Interviewer: A tryptophan on a target loop stands out at this site. The target is a YkuD domain-containing protein from Pseudomonadota, and the minibinder has 92 residues.

Target: MKTFATLLLLLPFATACVSGPSKSELDAEVKRLCAIDGGIKVYETVTLPAGRFDKWGNVGIPNKKYAKPTDEYYYESEDHYYRQGNPTFLRSRSWIVRRSDGKILGESIRYGRGGGDLPGPWHGSSFDCPPIADAEGKLESLIFLNGDKK

Starting binder: MKEFIKRLKKLLEEILEMLDEGSDKVIIALEELKEYEKKNPNFNKEAFKEVYEALEDYKEAMKFSIYALKYSKSREAKYLIRKMIEILEKEE

Structure prediction before any mutation:
Amino acid sequence: MKTFATLLLLLPFATACVSGPSKSELDAEVKRLCAIDGGIKVYETVTLPAGRFDKWGNVGIPNKKYAKPTDEYYYESEDHYYRQGNPTFLRSRSWIVRRSDGKILGESIRYGRGGGDLPGPWHGSSFDCPPIADAEGKLESLIFLNGDKK
Amino acid sequence: MKEFIKRLKKLLEEILEMLDEGSDKVIIALEELKEYEKKNPNFNKEAFKEVYEALEDYKEAMKFSIYALKYSKSREAKYLIRKMIEILEKEE
Repeated sequence: MKTFATLLLLLPFATACVSGPSKSELDAEVKRLCAIDGGIKVYETVTLPAGRFDKWGNVGIPNKKYAKPTDEYYYESEDHYYRQGNPTFLRSRSWIVRRSDGKILGESIRYGRGGGDLPGPWHGSSFDCPPIADAEGKLESLIFLNGDKK
Repeated sequence: MKEFIKRLKKLLEEILEMLDEGSDKVIIALEELKEYEKKNPNFNKEAFKEVYEALEDYKEAMKFSIYALKYSKSREAKYLIRKMIEILEKEE
């Protein structure tokens, strides 16, 4: 009787261990992974002629799927889902490639949790790392330098 | 014609700003862009096909409220929109 009751008390702990992750648990994992490899890494800079920069100061690096054979630089991206559905949890990586030697000049890695909120008529919340203030486009500006600068 | 191009260019510039901010106002702006298509026989829908596709991808990313995914999709949209603004400036 006592041994059987002890086994029954352990079953709820086992089932609780298979419960899906909470919003708070995923946000902690976003923070943890982001601290390991999140953000921008620049491996090489390239100075380009001023004519390659548009009126916004951007170099205009195409995605590989739009790049022509004559484009020396292009970017690629990859989204990896650790969890699909609600909440969603993913890693987004983008990197810039030099066509002539295949070298990756730099990369940007971001992590995010989406949703996991109480049901309602509002947009779901998210937690991202790095913060949005480190917006896309910064990778290109850190790699490609305007040659007209002194 | 000239006024139409100016308004379209201004809308595209506003969308660039919304994409930089990660704003969900892009959804409203995309609907406004589609209304331009409906109301203006000179609207070049073929030239905007890739812009529409990139903005729809961004809109789908917004359903999950993940800024990391939104930023992954916004780079393509911003590149294409900047190219379209340059085209419109030459036609102006």

What kind of evidence do we have?

Designer: Every structure and outcome is computed; none of these binders has been made or measured.

Interviewer: Round one is p.Glu50Gln, in the binder's third helix, where the glutamate rests against target Tyr66.

Designer: It is predicted to be neutral. Glutamine keeps that contact, which apparently needs no charge. The starting design remains our template, the best so far.

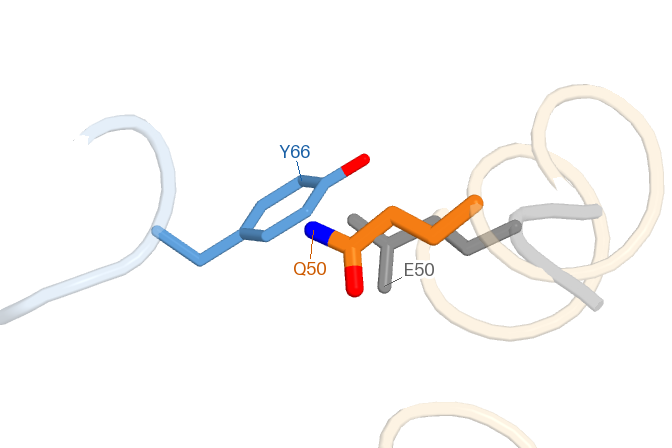
p.Glu50Gln beside target Tyr66, with the old side chain gray, the new one orange and target residues blue. Here and below, any dashes link polar atoms that lie close in one sampled model; the text goes by what most predictions agree on, which may be fewer bonds.

Interviewer: And p.Tyr71Phe, in the fourth helix? The tyrosine lies against target Ala135 and Glu136.

Designer: It is predicted to be tolerated, without gain, so the template stays. Phenylalanine meets target Ile132 and Ala135, suggesting the hydroxyl is dispensable at this stage.

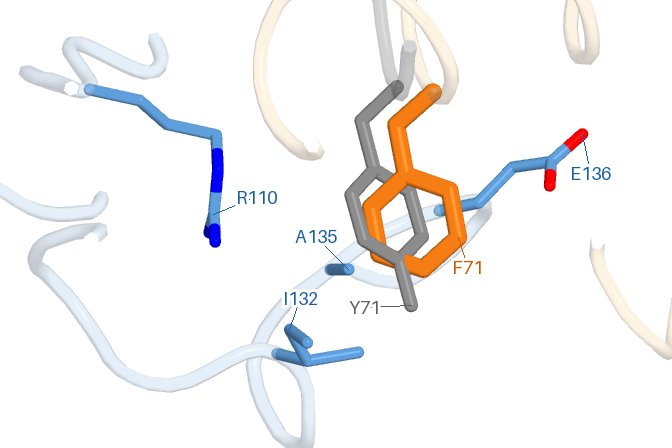
p.Tyr71Phe with target Ile132, Ala135 and Glu136.

Interviewer: What about p.Asp24Lys? This second-helix aspartate only grazes target His123.

Designer: It comes out behind in the prediction, with no reliable binding arrangement. So faint a contact doesn't explain that.

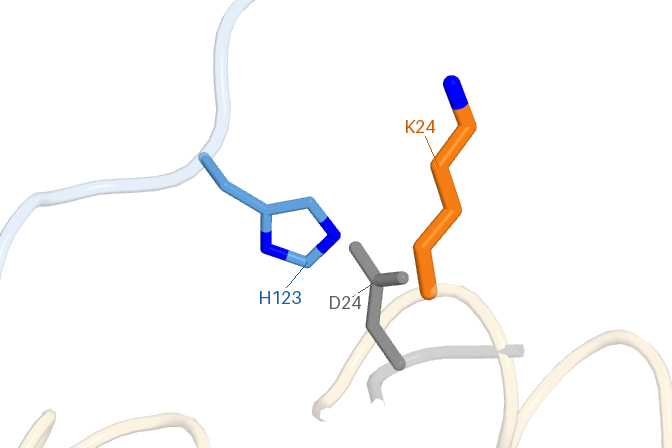
p.Asp24Lys near target His123, with the variant overlaid on the earlier pose.

Interviewer: Next is p.Ala68Tyr/p.Tyr79Arg, in the fourth helix. The alanine's backbone hydrogen-bonds to target Asp128, and the tyrosine covers target Gly60, Ile61 and Pro62.

Designer: The pair is predicted to improve binding greatly and becomes the template. Binder Tyr68 reaches target Ser92 and Arg110, hydrogen-bonding to the serine, while binder Arg79 stays over target Gly60 and Pro62. The new ring may fill space alanine left empty, but neither mutation can be credited alone.

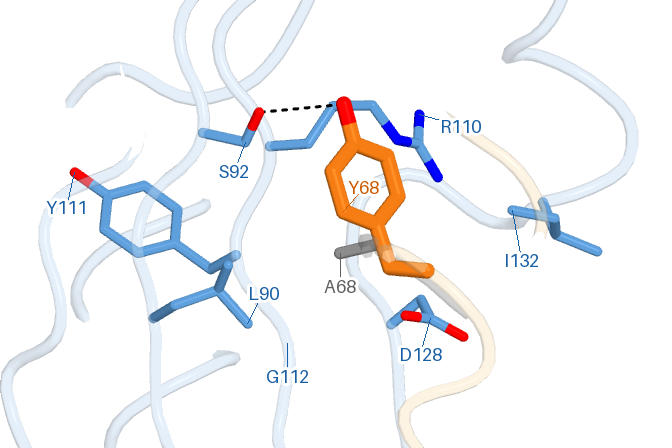
p.Ala68Tyr with target Ser92, Arg110 and Asp128.

Interviewer: How about p.Ala54Met/p.Tyr71Ser? The third-helix alanine brushes target Tyr66, and the tyrosine leans on target Glu136.

Designer: That is predicted to be severely damaging. The binder shifts, methionine finds no stable partner, and serine only skims the surface. Added bulk, a lost ring or both could be responsible.

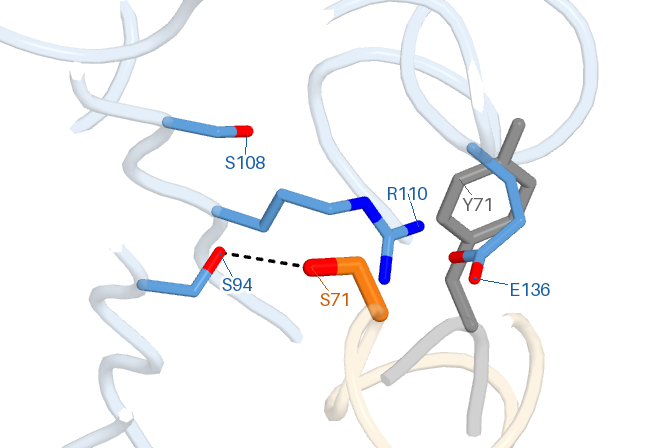
p.Tyr71Ser near target Arg110 and Glu136, with the old binder overlaid on the new pose.

Interviewer: Then p.Lys49Ala, at a third-helix position with no lasting target contact?

Designer: It is predicted to be neutral and isn't kept. Alanine makes no steady contact either, so this side chain probably contributes little.

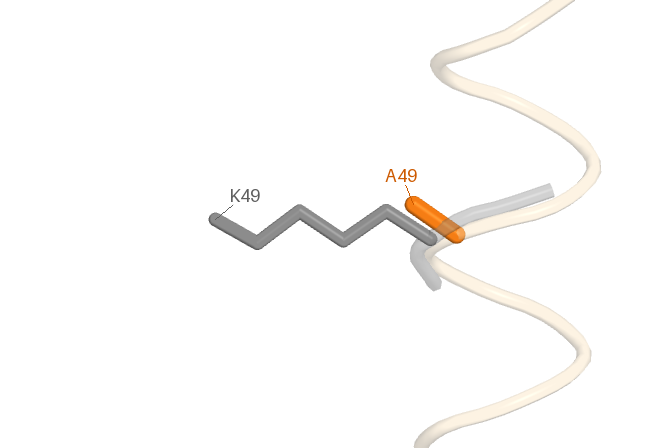
p.Lys49Ala, with no target residue close enough to draw.

Interviewer: What does p.Arg79Glu do? The arginine lies across target Gly60 and Pro62.

Designer: It is predicted to be highly deleterious, leaving no dependable pose. Tyrosine and arginine can both lay a broad, flat group over that loop; the shorter, negatively charged glutamate probably covers it poorly.

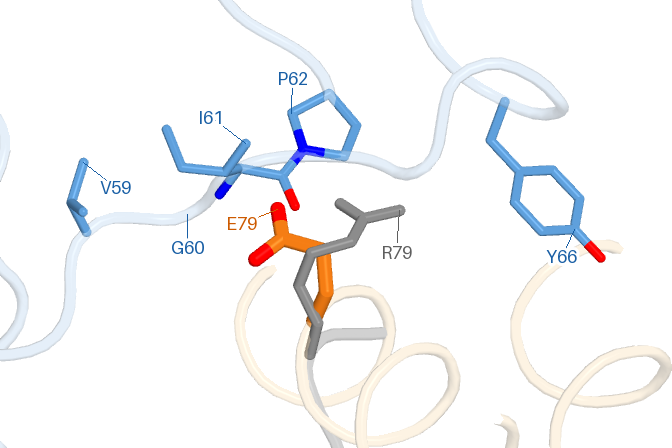
p.Arg79Glu with target Gly60, Ile61 and Pro62.

Interviewer: And p.Glu76Leu? This fourth-helix glutamate touches target Asn63 and Tyr66 and hydrogen-bonds to the asparagine's backbone.

Designer: It falls far behind in the prediction, again without a trustworthy arrangement. Leucine's side chain cannot hydrogen-bond, which may leave that target backbone without a partner.

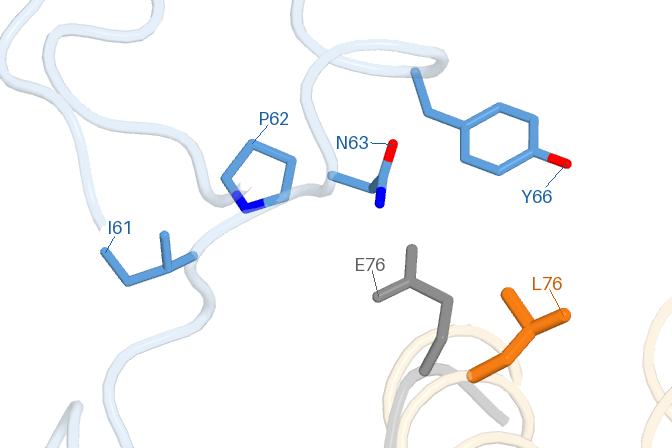
p.Glu76Leu with target Asn63 and Tyr66.

Interviewer: Now p.Ser74Lys, in the same helix. The serine hardly reaches target Glu136.

Designer: It is predicted to be beneficial and joins the template. Lysine forms a salt bridge with that glutamate, so its length and positive charge are the likely reason. Elsewhere, binder Glu53 comes to rest on target Tyr66.

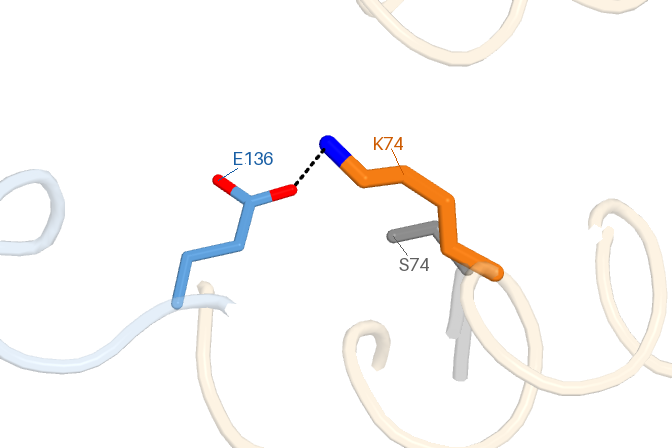
p.Ser74Lys with target Glu136.

Interviewer: What about p.Tyr67Asp/p.Tyr71Ser? Binder Tyr67 touches target Ile132 and hydrogen-bonds to target Glu136 and, through its backbone, Asp128. Binder Tyr71 rests on target Glu136 and bonds to the backbone of target Gly137.

Designer: Together they are predicted to impair binding. Aspartate gains a hydrogen bond to target Ser126 but sits near the equally negative target Asp128, and serine makes only glancing contacts. Repulsion and lost aromatic packing are both plausible causes.

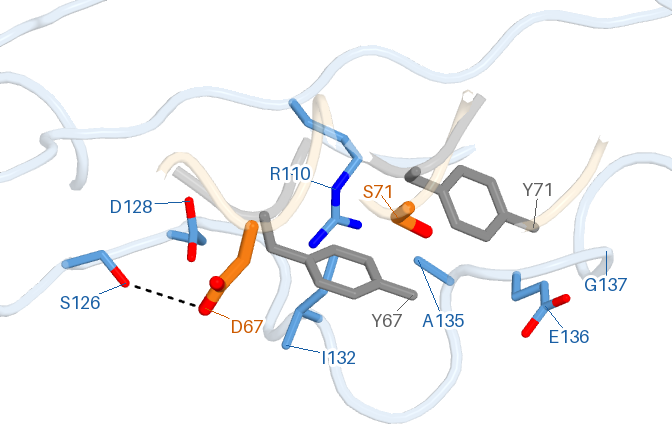
p.Tyr67Asp/p.Tyr71Ser with target Ser126, Asp128, Ile132 and Glu136.

Interviewer: And p.Ala54Met alone? In this template, the alanine's backbone hydrogen-bonds to target Tyr66.

Designer: It is predicted to be very damaging by itself. The binder moves, methionine holds no contact, and binder Glu50 and Asp57 lose salt bridges to target Lys68 and Lys65, respectively. A small residue seems to let the third helix sit close.

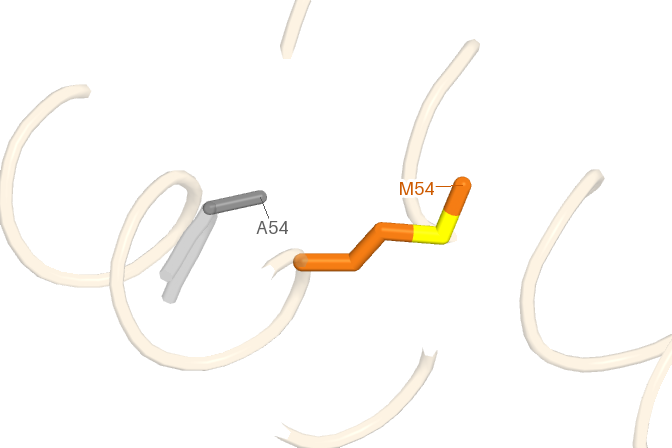
p.Ala54Met, with the old binder overlaid on the new pose and no target residue close enough to draw.

Interviewer: Take p.Ala54Met/p.Arg82Lys. The alanine has that same bond, and the fourth-helix arginine lies against the loop tryptophan, target Trp56.

Designer: The pair comes out far behind in the prediction, with no convincing pose. Methionine alone could account for that, so we learn little about the lysine.

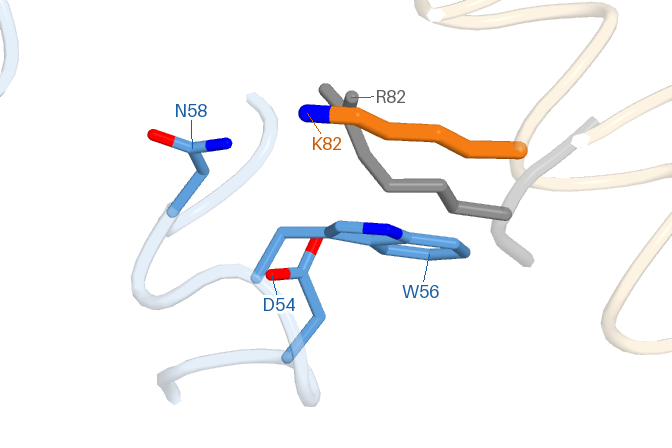
p.Arg82Lys with target Asp54, Trp56 and Asn58.

Interviewer: How does p.Ile66Phe/p.Arg82Lys fare? The arginine touches target Trp56, and the isoleucine, in the loop before the fourth helix, nestles against target Thr88, Leu90 and Gly112 through Gly114.

Designer: It is predicted to be deleterious. Lysine still meets the tryptophan, but phenylalanine leaves the threonine and leucine for target Gly114, Gly115 and Gly124, and binder Ser65 loses hydrogen bonds. The ring may fit poorly, though the lysine could share the blame.

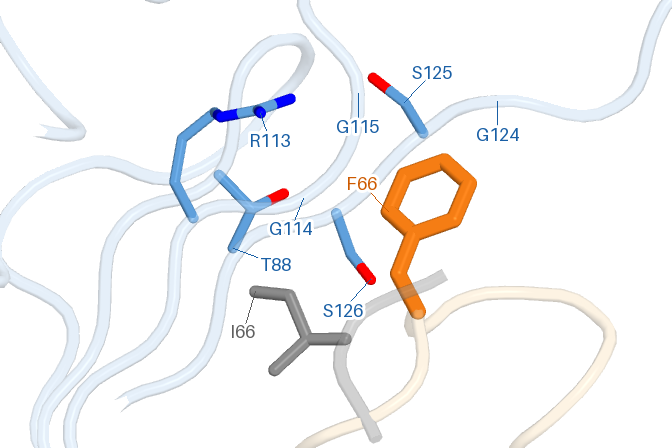
p.Ile66Phe with target Thr88, Gly114, Gly115 and Gly124.

Interviewer: Then p.Ser72Val, in the fourth helix? The serine's backbone hydrogen-bonds to target Asn63.

Designer: It is predicted to be tolerated, and the template is unchanged. Valine touches target Ser77 instead, perhaps an even trade.

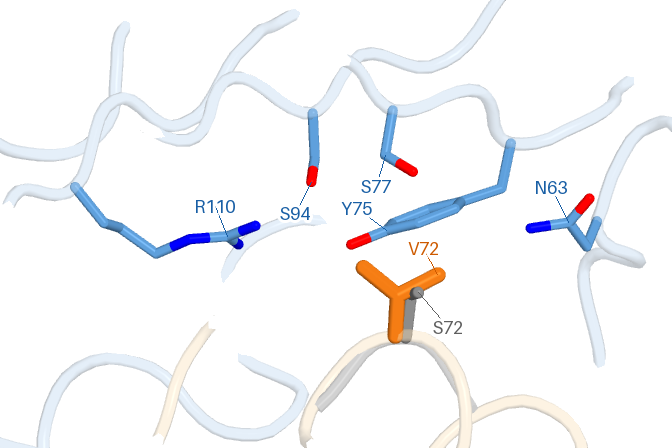
p.Ser72Val with target Asn63 and Ser77.

Interviewer: And p.Ser65Gly? This loop serine touches target Gly124 and hydrogen-bonds to the backbones of target Gly115 and Ser125, while its own backbone bonds to target Ser126.

Designer: It is predicted to impair binding. Glycine retains only faint contacts. Removing the hydroxyl and adding flexibility probably loosens the loop's hold.

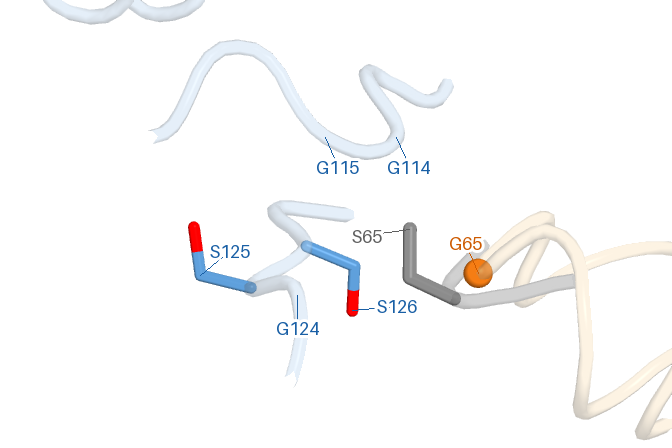
p.Ser65Gly with target Gly115, Gly124, Ser125 and Ser126.

Interviewer: What of p.Ala54Met/p.Tyr67Asp? The alanine bonds to target Tyr66, and the tyrosine engages target Asp128, Ile132 and Glu136.

Designer: That is predicted to be strongly deleterious. Methionine does touch target Tyr66 here, but binder Glu53 and Asp57 lose their contacts with it. The new aspartate keeps target Ile132 while again sitting near target Asp128. Crowding and repulsion may both contribute.

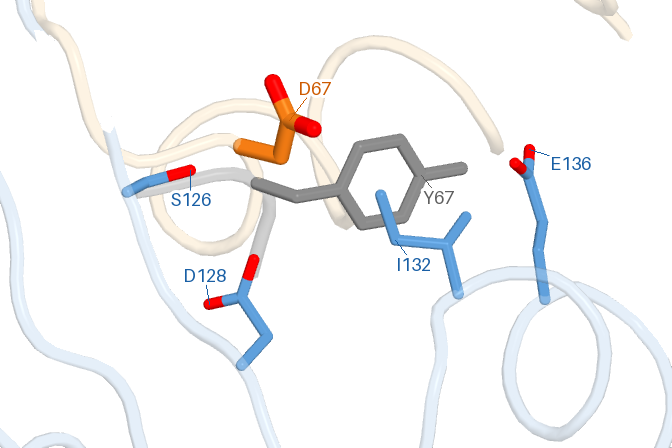
p.Tyr67Asp with target Asp128, Ile132 and Glu136.

Interviewer: Which design is best overall?

Designer: The one carrying p.Ala68Tyr/p.Ser74Lys/p.Tyr79Arg. It comes out far ahead of the start in the prediction, with a confidently modelled interface.

Its sequence: MKEFIKRLKKLLEEILEMLDEGSDKVIIALEELKEYEKKNPNFNKEAFKEVYEALEDYKEAMKFSIYYLKYSKKREAKRLIRKMIEILEKEE

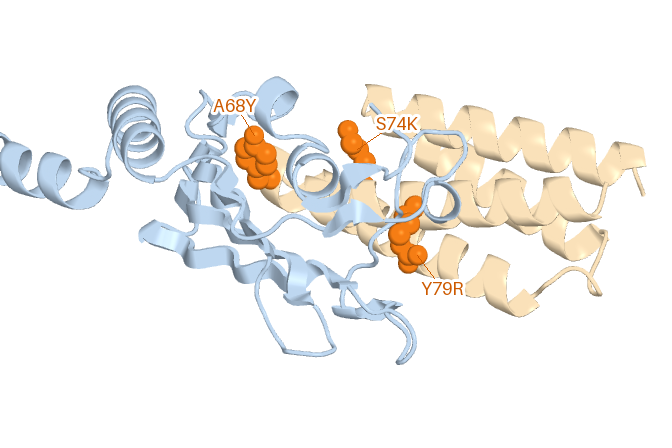
The whole final complex, with the target pale blue, the binder pale orange and side chains that differ from the start as orange spheres.

Interviewer: So what does this target want from a binder?

Designer: The predictions favor a fourth helix that combines rings with well-placed charges. That means binder Tyr68 against target Arg110 and Asp128, introduced together with binder Arg79 over target Gly60 to Pro62; a lysine at binder position 74 for target Glu136; and a hydrogen-bonding glutamate at binder position 76 for target Asn63. Binder Arg82, Ile85 and Glu86 cover target Trp56.

They also favor serine at binder position 65 and a small residue at 54. With less certainty, since the unfavorable changes came in pairs, they favor isoleucine at 66 and aromatic rings at 67 and 71.

On the binder, they argue against methionine at 54, glycine at 65, leucine at 76, glutamate at 79, lysine at 24 and probably aspartate at 67, beside the target's own Asp128.